Engineer: The target is the ParE toxin of the parDE type II toxin-antitoxin system, from Bacillota.

Target sequence: MRIEISRQAEKDLAKIEMPIRKRIIKELLDLENSLAGKDIKKLKGEIDRWRLRVGDYHIIMTIDQDKVIILVLHIGHRREIYR

Starting nanobody, numbered sequentially along the chain: QVQLQESGGGLVQAGGSLRLSCAASGSISSRNPMGWYRQAPGKEREFVAGIMIFDYEIYADSVKGRFTISRDNAKNTVYLQMNSLKPEDTAVYYCAVSKNSDLYTGLFEAENMDYWGQGTQVTVSS

This is the structural model for those sequences.
């Protein structure tokens, strides 16, 4: 699957400390090959909203199986972005 | 609309070091992936190292630990520091840039790069 990063997600990444940011980017690149073993959950009450967890950070994304695209919408600390 | 100019190639003895530079002119930014590739006589062009958004670095296994890619965004210039050079590193080295900033593993395949430099010769003698 191809990973697209929204403008908002790019801004969110720029605010995150470098070691954690590199880890998040690596985890996103790994998603292209497989979702297996990743901490991904579908968010209740939302249409096509998924959460990937990396440490204390949540990555909110959409998954389009037909187009084979993952769109990263938002990234933030689990207590600030959870929803 | 982007032109790339490599420099810093030359002749060096095995175990030596060289630093390549690639100056970009035109409209590019730190969002644009930039990479180094090399082609030895009679071989296909191969990926060496790349740098992408937020200066995330990727290396071919054959150069990992010996080569370091970096970027000076103020000068639109990417560098390749090559240490512990071996005769097998002898090749023409090319710089390339992509207009696409999406994240995917095929990003640094040569077919996905939009602009190429003219190349600079690196020769490592034993």
């Amino acid at each position: 699957m191809r990973i697209e990063i929204s403008r908002q997600a790019e801004k969110d990444l720029a605010k995150i400390e470098m070691p954690i940011r590199k880890r998040i980017i690596k985890e996103l690149l790994d998603l292209e090959n497989s979702l297996a073993g990743k901490d991904i959950k579908k968010l209740k009450g939302e249409i096509d909203r998924w959460r990937l967890r990396v440490g204390d950070y949540h990555i909110i994304m959409t998954i389009d199986q037909d187009k084979v695209i993952i769109l990263v919408l938002h990234i933030g600390h689990r207590r600030e972005i959870y929803r | 609309q982007v032109q790339l100019q490599e420099s810093g190639g030359g002749l060096v003895q095995a175990g030596g070091s060289l630093r390549l530079s690639c100056a970009a002119s035109g409209s590019i930014s730190s969002r644009n992936p930039m990479g180094w590739y090399r082609q030895a006589p009679g071989k296909e062009r191969e990926f060496v190292a790349g740098i992408m958004i937020f200066d995330y670095e990727i290396y071919a296994d054959s150069v990992k630990g010996r080569f370091t890619i970096s970027r000076d965004n103020a000068k639109n210039t990417v560098y390749l520091q090559m240490n512990s050079l071996k005769p097998e590193d002898t090749a023409v080295y090319y710089c390339a840039v992509s207009k696409n900033s999406d994240l995917y593993t095929g990003l640094f395949e040569a077919e996905n790069m939009d602009y190429w430099g003219q190349g600079t010769q690196v020769t490592v003698s034993s």

Analyst: Every structure and outcome here is a computer prediction, and none is a measurement of binding.

Engineer: What does Ile53→Phe do in the binder's CDR2?

Analyst: It ranks about level with the starting design, which stays the incumbent. Ile53 rests against the target's helical Glu10. The phenylalanine design has no reliable pose, so the tie says little about whether a ring fits there.

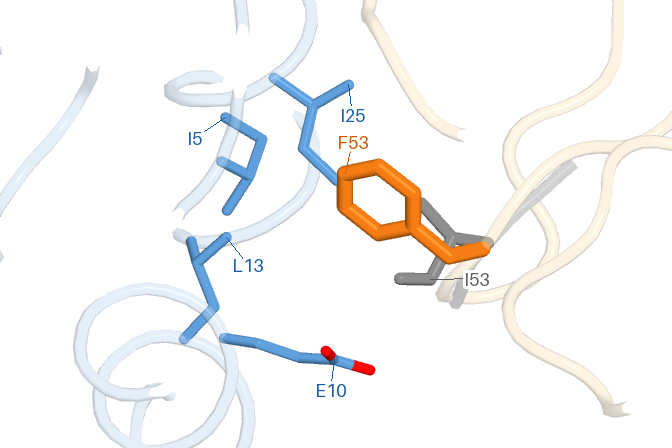
Ile53→Phe near target Ile5, Glu10, Leu13 and Ile25, with the old side chain gray, the new one orange and target residues blue. In every panel, a dashed line is a polar contact in that particular model; the text follows the consensus of the predictions, so the two can differ.

Engineer: And Ile53→Tyr/Tyr104→Leu, spanning CDR2 and CDR3?

Analyst: That pair is predicted to weaken binding and is dropped. In the incumbent, Ile53 meets target Glu10 and Tyr104 lies against target Arg2. Losing an aromatic face beside arginine could be costly, but the new placement is uncertain and either mutation may be responsible.

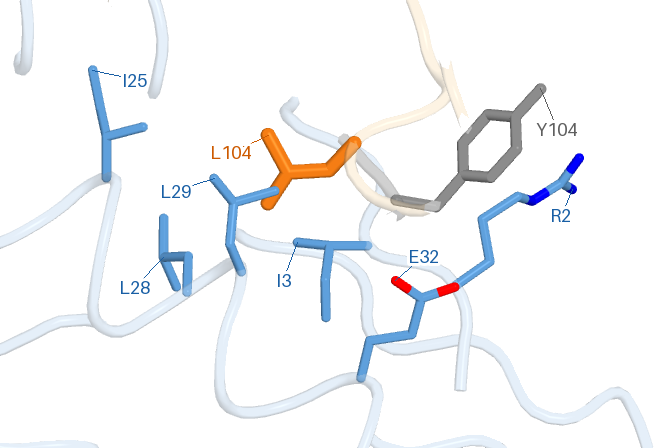
Tyr104→Leu, overlaid on the earlier design's pose, near target Arg2, Ile3 and Glu32.

Engineer: What about Phe54→Gly in CDR2 with Thr105→Ser in CDR3?

Analyst: This is a predicted gain and becomes the incumbent. Phe54 covers target Glu10, Leu13, Ala14, Arg21 and Ile25, whereas glycine gives up that packing and hydrogen-bonds to Arg21 through its backbone. Ser105 keeps threonine's backbone and side-chain hydrogen bonds to target Glu32, without its packing.

Elsewhere, binder Arg31 gains a hydrogen bond to the backbone of target Ile5, Ile53 reaches Ile5, and Tyr104 meets Glu32. Shedding bulk may let the loops settle more closely, though the two mutations share the credit.

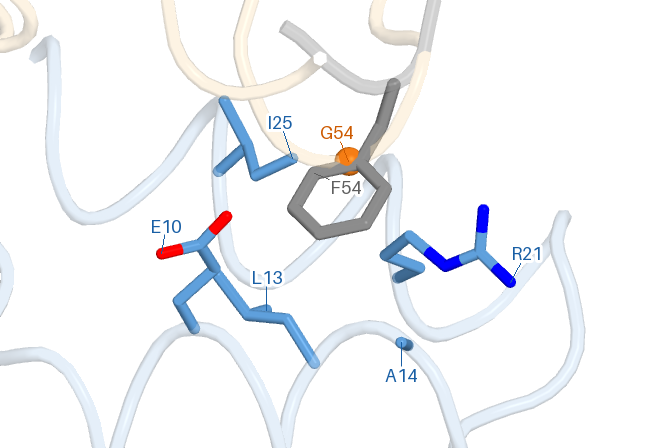
Phe54→Gly beside target Glu10, Leu13, Ala14, Arg21 and Ile25.

Engineer: How does Arg31→Asn/Tyr56→Leu/Asp102→Arg/Leu103→Trp fare across the three loops?

Analyst: It ranks far lower, so the incumbent stays. The mutations remove CDR1's salt bridge from Arg31 to target Glu10, Tyr56's ring against the Lys22 helix, and Asp102's salt bridge to target Arg2. Tryptophan also replaces a leucine nestled among target Ile3, Ile5, Leu28 and Leu29. Charge mismatch and crowding are both plausible, but no dependable pose emerges to show either.

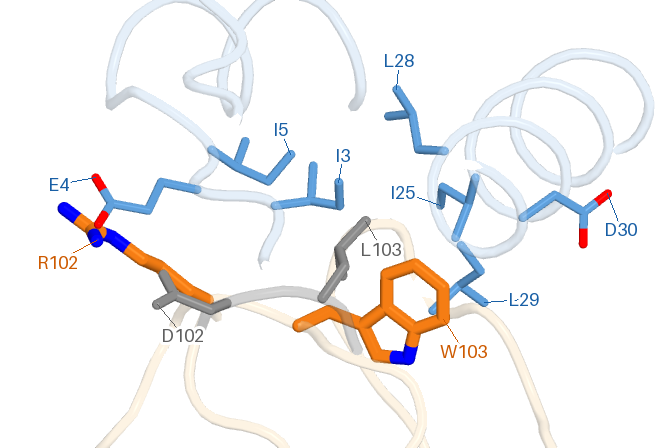
Leu103→Trp/Asp102→Arg, overlaid on the earlier design's pose, near target Ile3, Glu4, Ile5, Leu28 and Leu29.

Engineer: What happens with Ile53→Val alone?

Analyst: It is predicted to be harmful and is not kept. Isoleucine packs against target Ile5 and Glu10, while valine, one carbon smaller, only grazes Glu10 and Ile25. Reduced reach may matter in this setting.

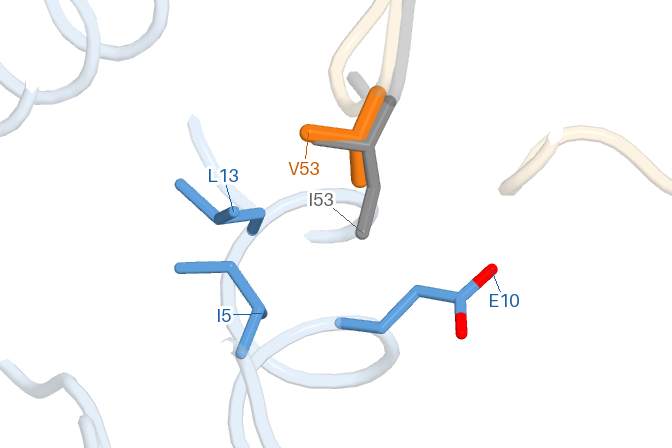
Ile53→Val near target Ile5, Glu10 and Leu13.

Engineer: And Ile53→Leu/Ser105→Ala?

Analyst: The design ranks lower and is set aside. Leu53 preserves the contacts with target Ile5 and Glu10. Ala105 keeps the backbone hydrogen bond to target Glu32 but has no hydroxyl to offer the carboxylate. That missing bond is a reasonable suspect, although leucine's different branching could contribute.

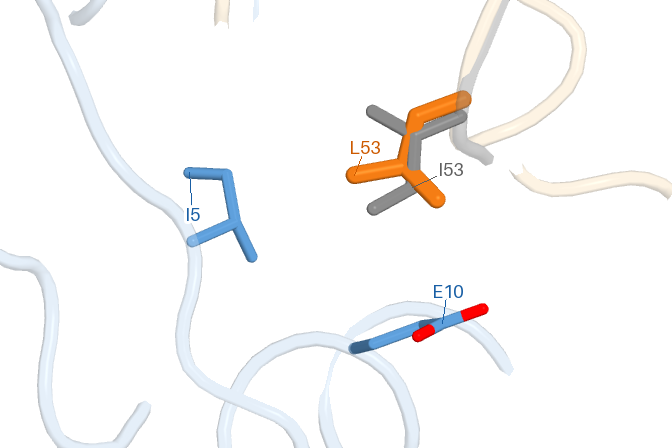
Ile53→Leu beside target Ile5 and Glu10.

Engineer: What comes of Ser30→Asn/Tyr56→His/Leu103→Tyr/Ser105→Ile?

Analyst: A large predicted loss leaves the incumbent in place. Ser30, in CDR1, only brushes target Glu10, but the other positions are well engaged. Histidine offers less nonpolar surface to target Ile25 and Leu29, tyrosine brings a bulky polar ring into Leu103's hydrophobic site, and isoleucine lacks Ser105's hydroxyl for Glu32. These remain chemical inferences because the pose is unresolved.

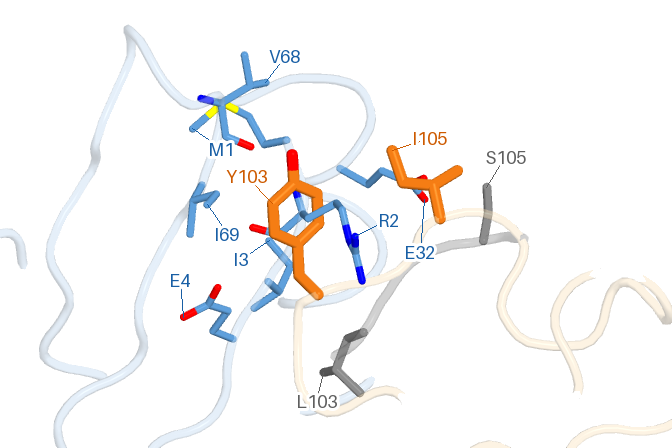
Leu103→Tyr/Ser105→Ile, overlaid on the earlier design's pose, near target Arg2, Ile3, Glu4 and Glu32.

Engineer: How about Arg31→Ile/Asp102→Ser/Ser105→Pro/Ala110→Leu?

Analyst: Together they are predicted to weaken binding, and none is retained. Ile31 still touches target Glu10 but loses the salt bridge and the hydrogen bond to Ile5. Pro105, with neither a backbone NH nor a hydroxyl, merely rests against target Glu32. Ser102 trades the Arg2 salt bridge for packing and hydrogen-bonds to target Glu4, while CDR3 position 110 has no lasting contact either way.

Binder Ile53 picks up target Leu13, and binder Glu57 pairs with target Lys22, but these additions apparently fail to offset the losses.

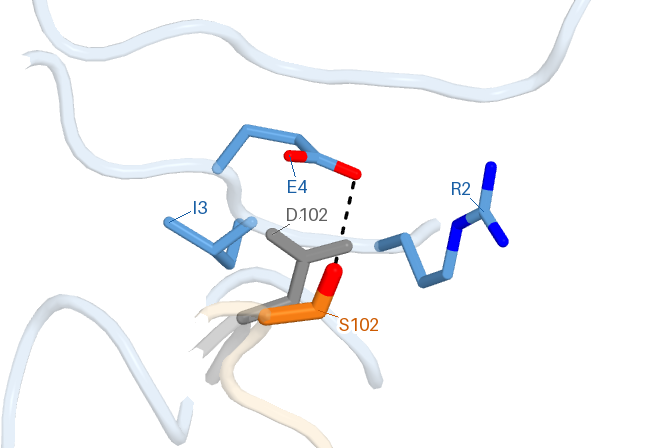
Asp102→Ser beside target Arg2, Ile3 and Glu4.

Engineer: What does Met52→Ile in CDR2 do together with Asp102→Thr?

Analyst: The pair ranks higher and is the new incumbent. Met52 scarcely reaches target Ile25, whereas Ile52 packs against Leu29 on the same helix. Asp102 faces a strand of mixed charge, attracted to target Arg2 but close to the negative Glu4. Neutral threonine gives up the salt bridge, packs against Arg2 and avoids the repulsion. Better hydrophobic contact, relief of that charge conflict, or both could explain the result.

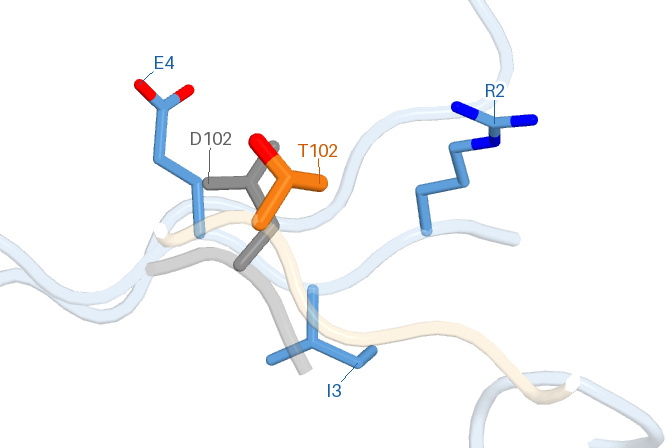
Asp102→Thr beside target Arg2, Ile3 and Glu4.

Engineer: And Ser30→Gly/Gly54→Leu/Tyr56→Glu/Tyr104→Asp?

Analyst: This design ranks far below the incumbent and is discarded. In the incumbent, Ser30 hydrogen-bonds to target Glu10, Gly54 bonds to Arg21, Tyr56 spans Lys22, Ile25, Lys26 and Leu29, and Tyr104 lies on Arg2. Acids might seem suited to those basic residues, but they cannot reproduce a ring's broad packing. With the pose uncertain, the lost hydroxyl at 30 and added bulk at 54 are also suspects.

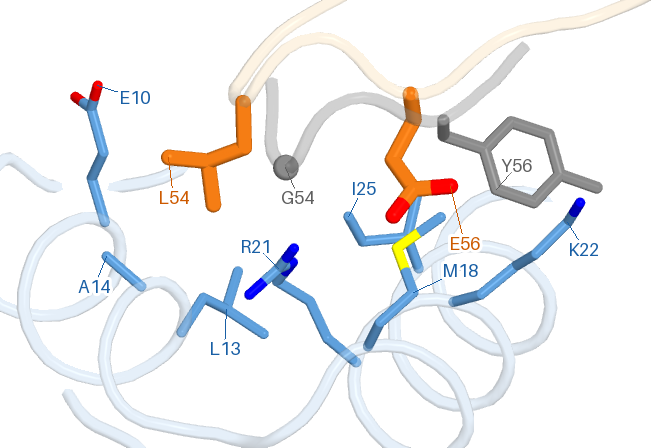
Tyr56→Glu/Gly54→Leu near target Leu13, Arg21, Lys22 and Ile25.

Engineer: What about Arg31→Ala/Tyr56→Trp?

Analyst: Predicted binding weakens sharply, so neither is adopted. Alanine cannot replace Arg31's salt bridge to target Glu10, its hydrogen bond to Ile5 or its packing along Arg7. Tryptophan keeps position 56 aromatic but may fit the helix differently. The model cannot place this design with confidence, and the pairing leaves tryptophan's own effect unknown.

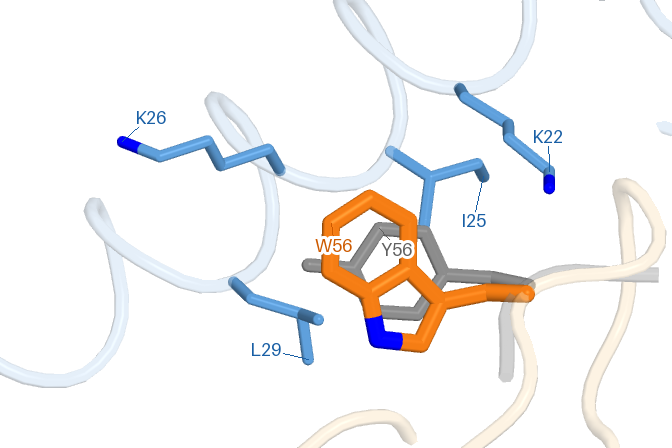
Tyr56→Trp beside target Lys22, Ile25, Lys26 and Leu29.

Engineer: How does Ile53→Leu/Leu103→Val compare?

Analyst: It is a large predicted loss, and the incumbent holds. Ile53 contacts target Ile5 and Glu10. Leu103 makes a backbone-to-backbone hydrogen bond with target Ile3 and packs among Ile3, Ile5 and Leu29. Valine may be too short to bridge strand and helix, while the earlier aromatic replacements may be too large. None of those designs has a trustworthy pose or changes position 103 alone.

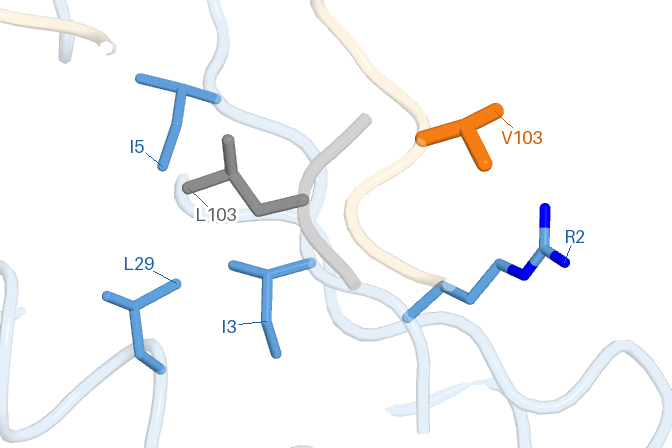
Leu103→Val, overlaid on the earlier design's pose, near target Arg2, Ile3, Ile5 and Leu29.

Engineer: What does Ile53→Val do by itself, now that Ile52 and Thr102 are present?

Analyst: It again ranks lower, so isoleucine stays. This time valine keeps the packing against target Ile5 and Glu10, and the contacts do not explain the drop.

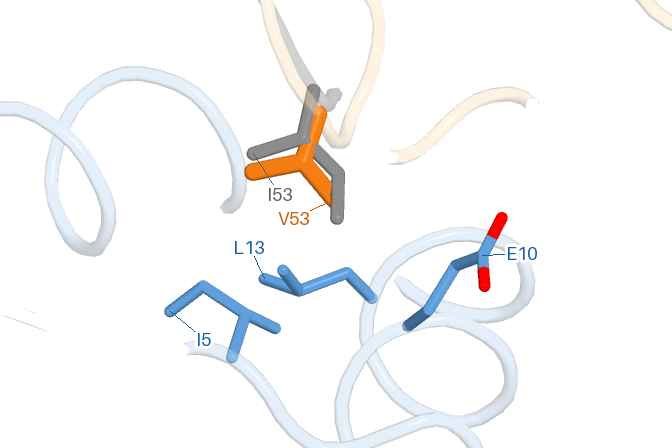
Ile53→Val near target Ile5, Glu10 and Leu13.

Engineer: And Leu107→Met in CDR3?

Analyst: It is predicted to be helpful and joins the incumbent. Leu107 has no persistent target contact, and the flexible methionine just brushes target Leu29. It may extend the hydrophobic patch, but so light a touch is a thin explanation.

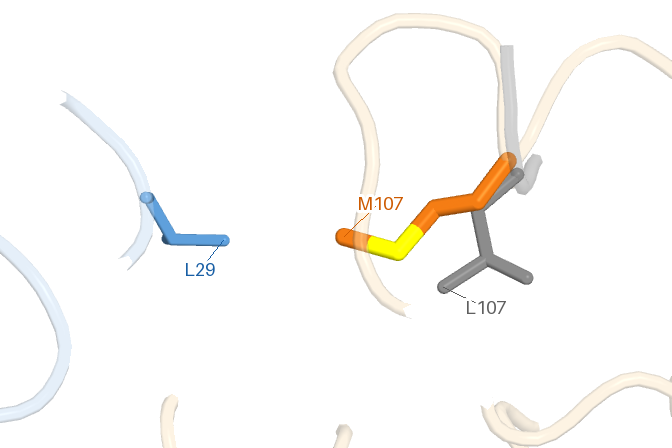
Leu107→Met near target Leu29.

Engineer: What about Ile53→Val/Asn100→Asp/Glu109→Ala/Glu111→Arg, mostly in CDR3?

Analyst: The combination is predicted to strengthen binding, and all its mutations carry forward. Asn100 hardly touches target Arg2, but Asp100 forms a salt bridge with it. Alongside, binder Ser101 gains a hydrogen bond to target Glu4, and Thr102 gains one to Arg2. An acid at 100 may serve Arg2 without the conflict with Glu4 seen at 102.

Val53 retains the Ile5 and Glu10 contacts, and positions 109 and 111 make no steady contact before or after. Valine alone ranks lower in both earlier settings, so the polar network is the likelier source of the gain, though nothing isolates it.

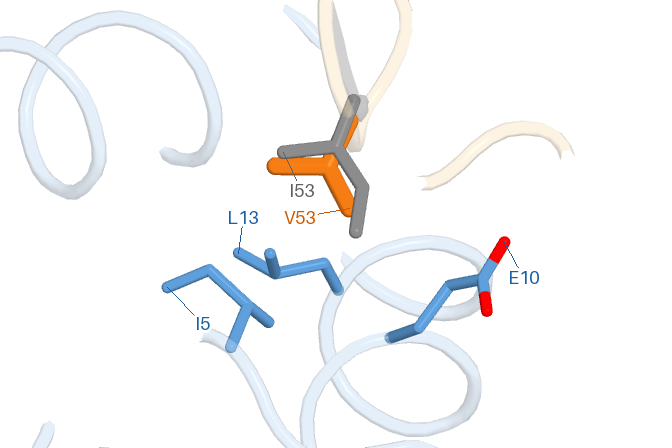
Ile53→Val near target Ile5, Glu10 and Leu13.

Engineer: How does Ser30→Arg/Gly54→Ser/Asp100→Gln/Ser101→Leu do?

Analyst: It ranks lower and is not adopted. Arg30 only skims target Glu10, losing serine's hydrogen bond despite the complementary charge. Ser54 packs against target Leu13 and Arg21 but lacks glycine's backbone bond. Gln100 loses the Arg2 salt bridge, Leu101 replaces the Glu4 hydrogen bond with packing, and Thr102's bond to Arg2 disappears. Leu103 gains packing on target Ile3, which seemingly cannot make up for those polar contacts.

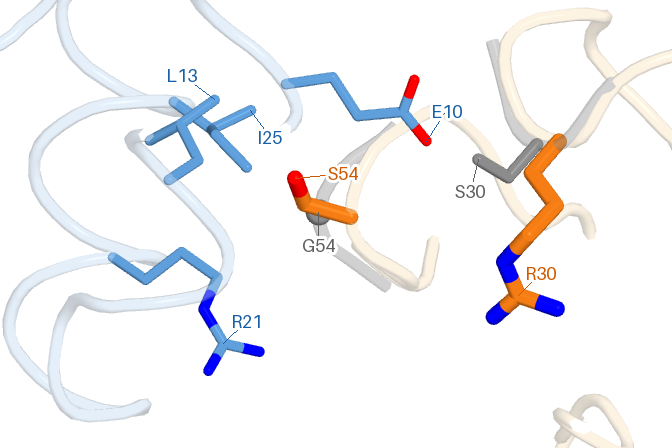
Gly54→Ser/Ser30→Arg near target Glu10, Leu13, Arg21 and Ile25.

Engineer: Which design is best overall?

Analyst: The one carrying Met52→Ile/Ile53→Val/Phe54→Gly/Asn100→Asp/Asp102→Thr/Thr105→Ser/Leu107→Met/Glu109→Ala/Glu111→Arg. It ranks far above the start, with a confidently predicted interface.

Its sequence is: QVQLQESGGGLVQAGGSLRLSCAASGSISSRNPMGWYRQAPGKEREFVAGIIVGDYEIYADSVKGRFTISRDNAKNTVYLQMNSLKPEDTAVYYCAVSKDSTLYSGMFAARNMDYWGQGTQVTVSS

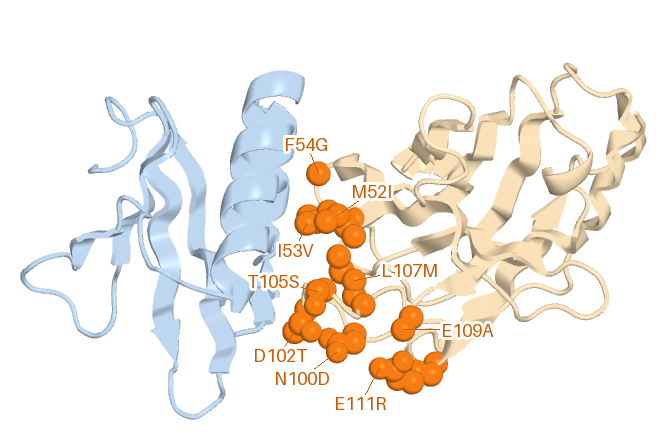
The whole final complex, with the target pale blue, the binder pale orange and side chains that differ from the start shown as orange spheres.

Engineer: What does this target want from a binder?

Analyst: The predictions favor a hydrophobic center bordered by well-placed polar groups. Binder Leu103 pairs its backbone with target Ile3 and packs against Ile5 and Leu29. Ile52 adds contact with Leu29, methionine is preferred to leucine at 107, and Tyr56 covers the helix face from Lys22 to Leu29. Position 53 suits a branched aliphatic residue, with isoleucine ahead of valine when compared directly, and glycine at 54 offers its backbone to target Arg21.

Around that center, they favor Ser30 and Arg31 for target Glu10, and a small hydroxyl at 105 for Glu32. The target's Arg2 and Glu4 are best matched by an acid at 100, neutral hydroxyls at 101 and 102, and a ring at 104.

The predictions argue against resizing Leu103, replacing Tyr56 or Arg31, placing an acid beside target Glu4, and trading the bordering hydrogen bonds for packing. Most of that evidence comes from combined mutations, so it supports the overall pattern more firmly than any single substitution.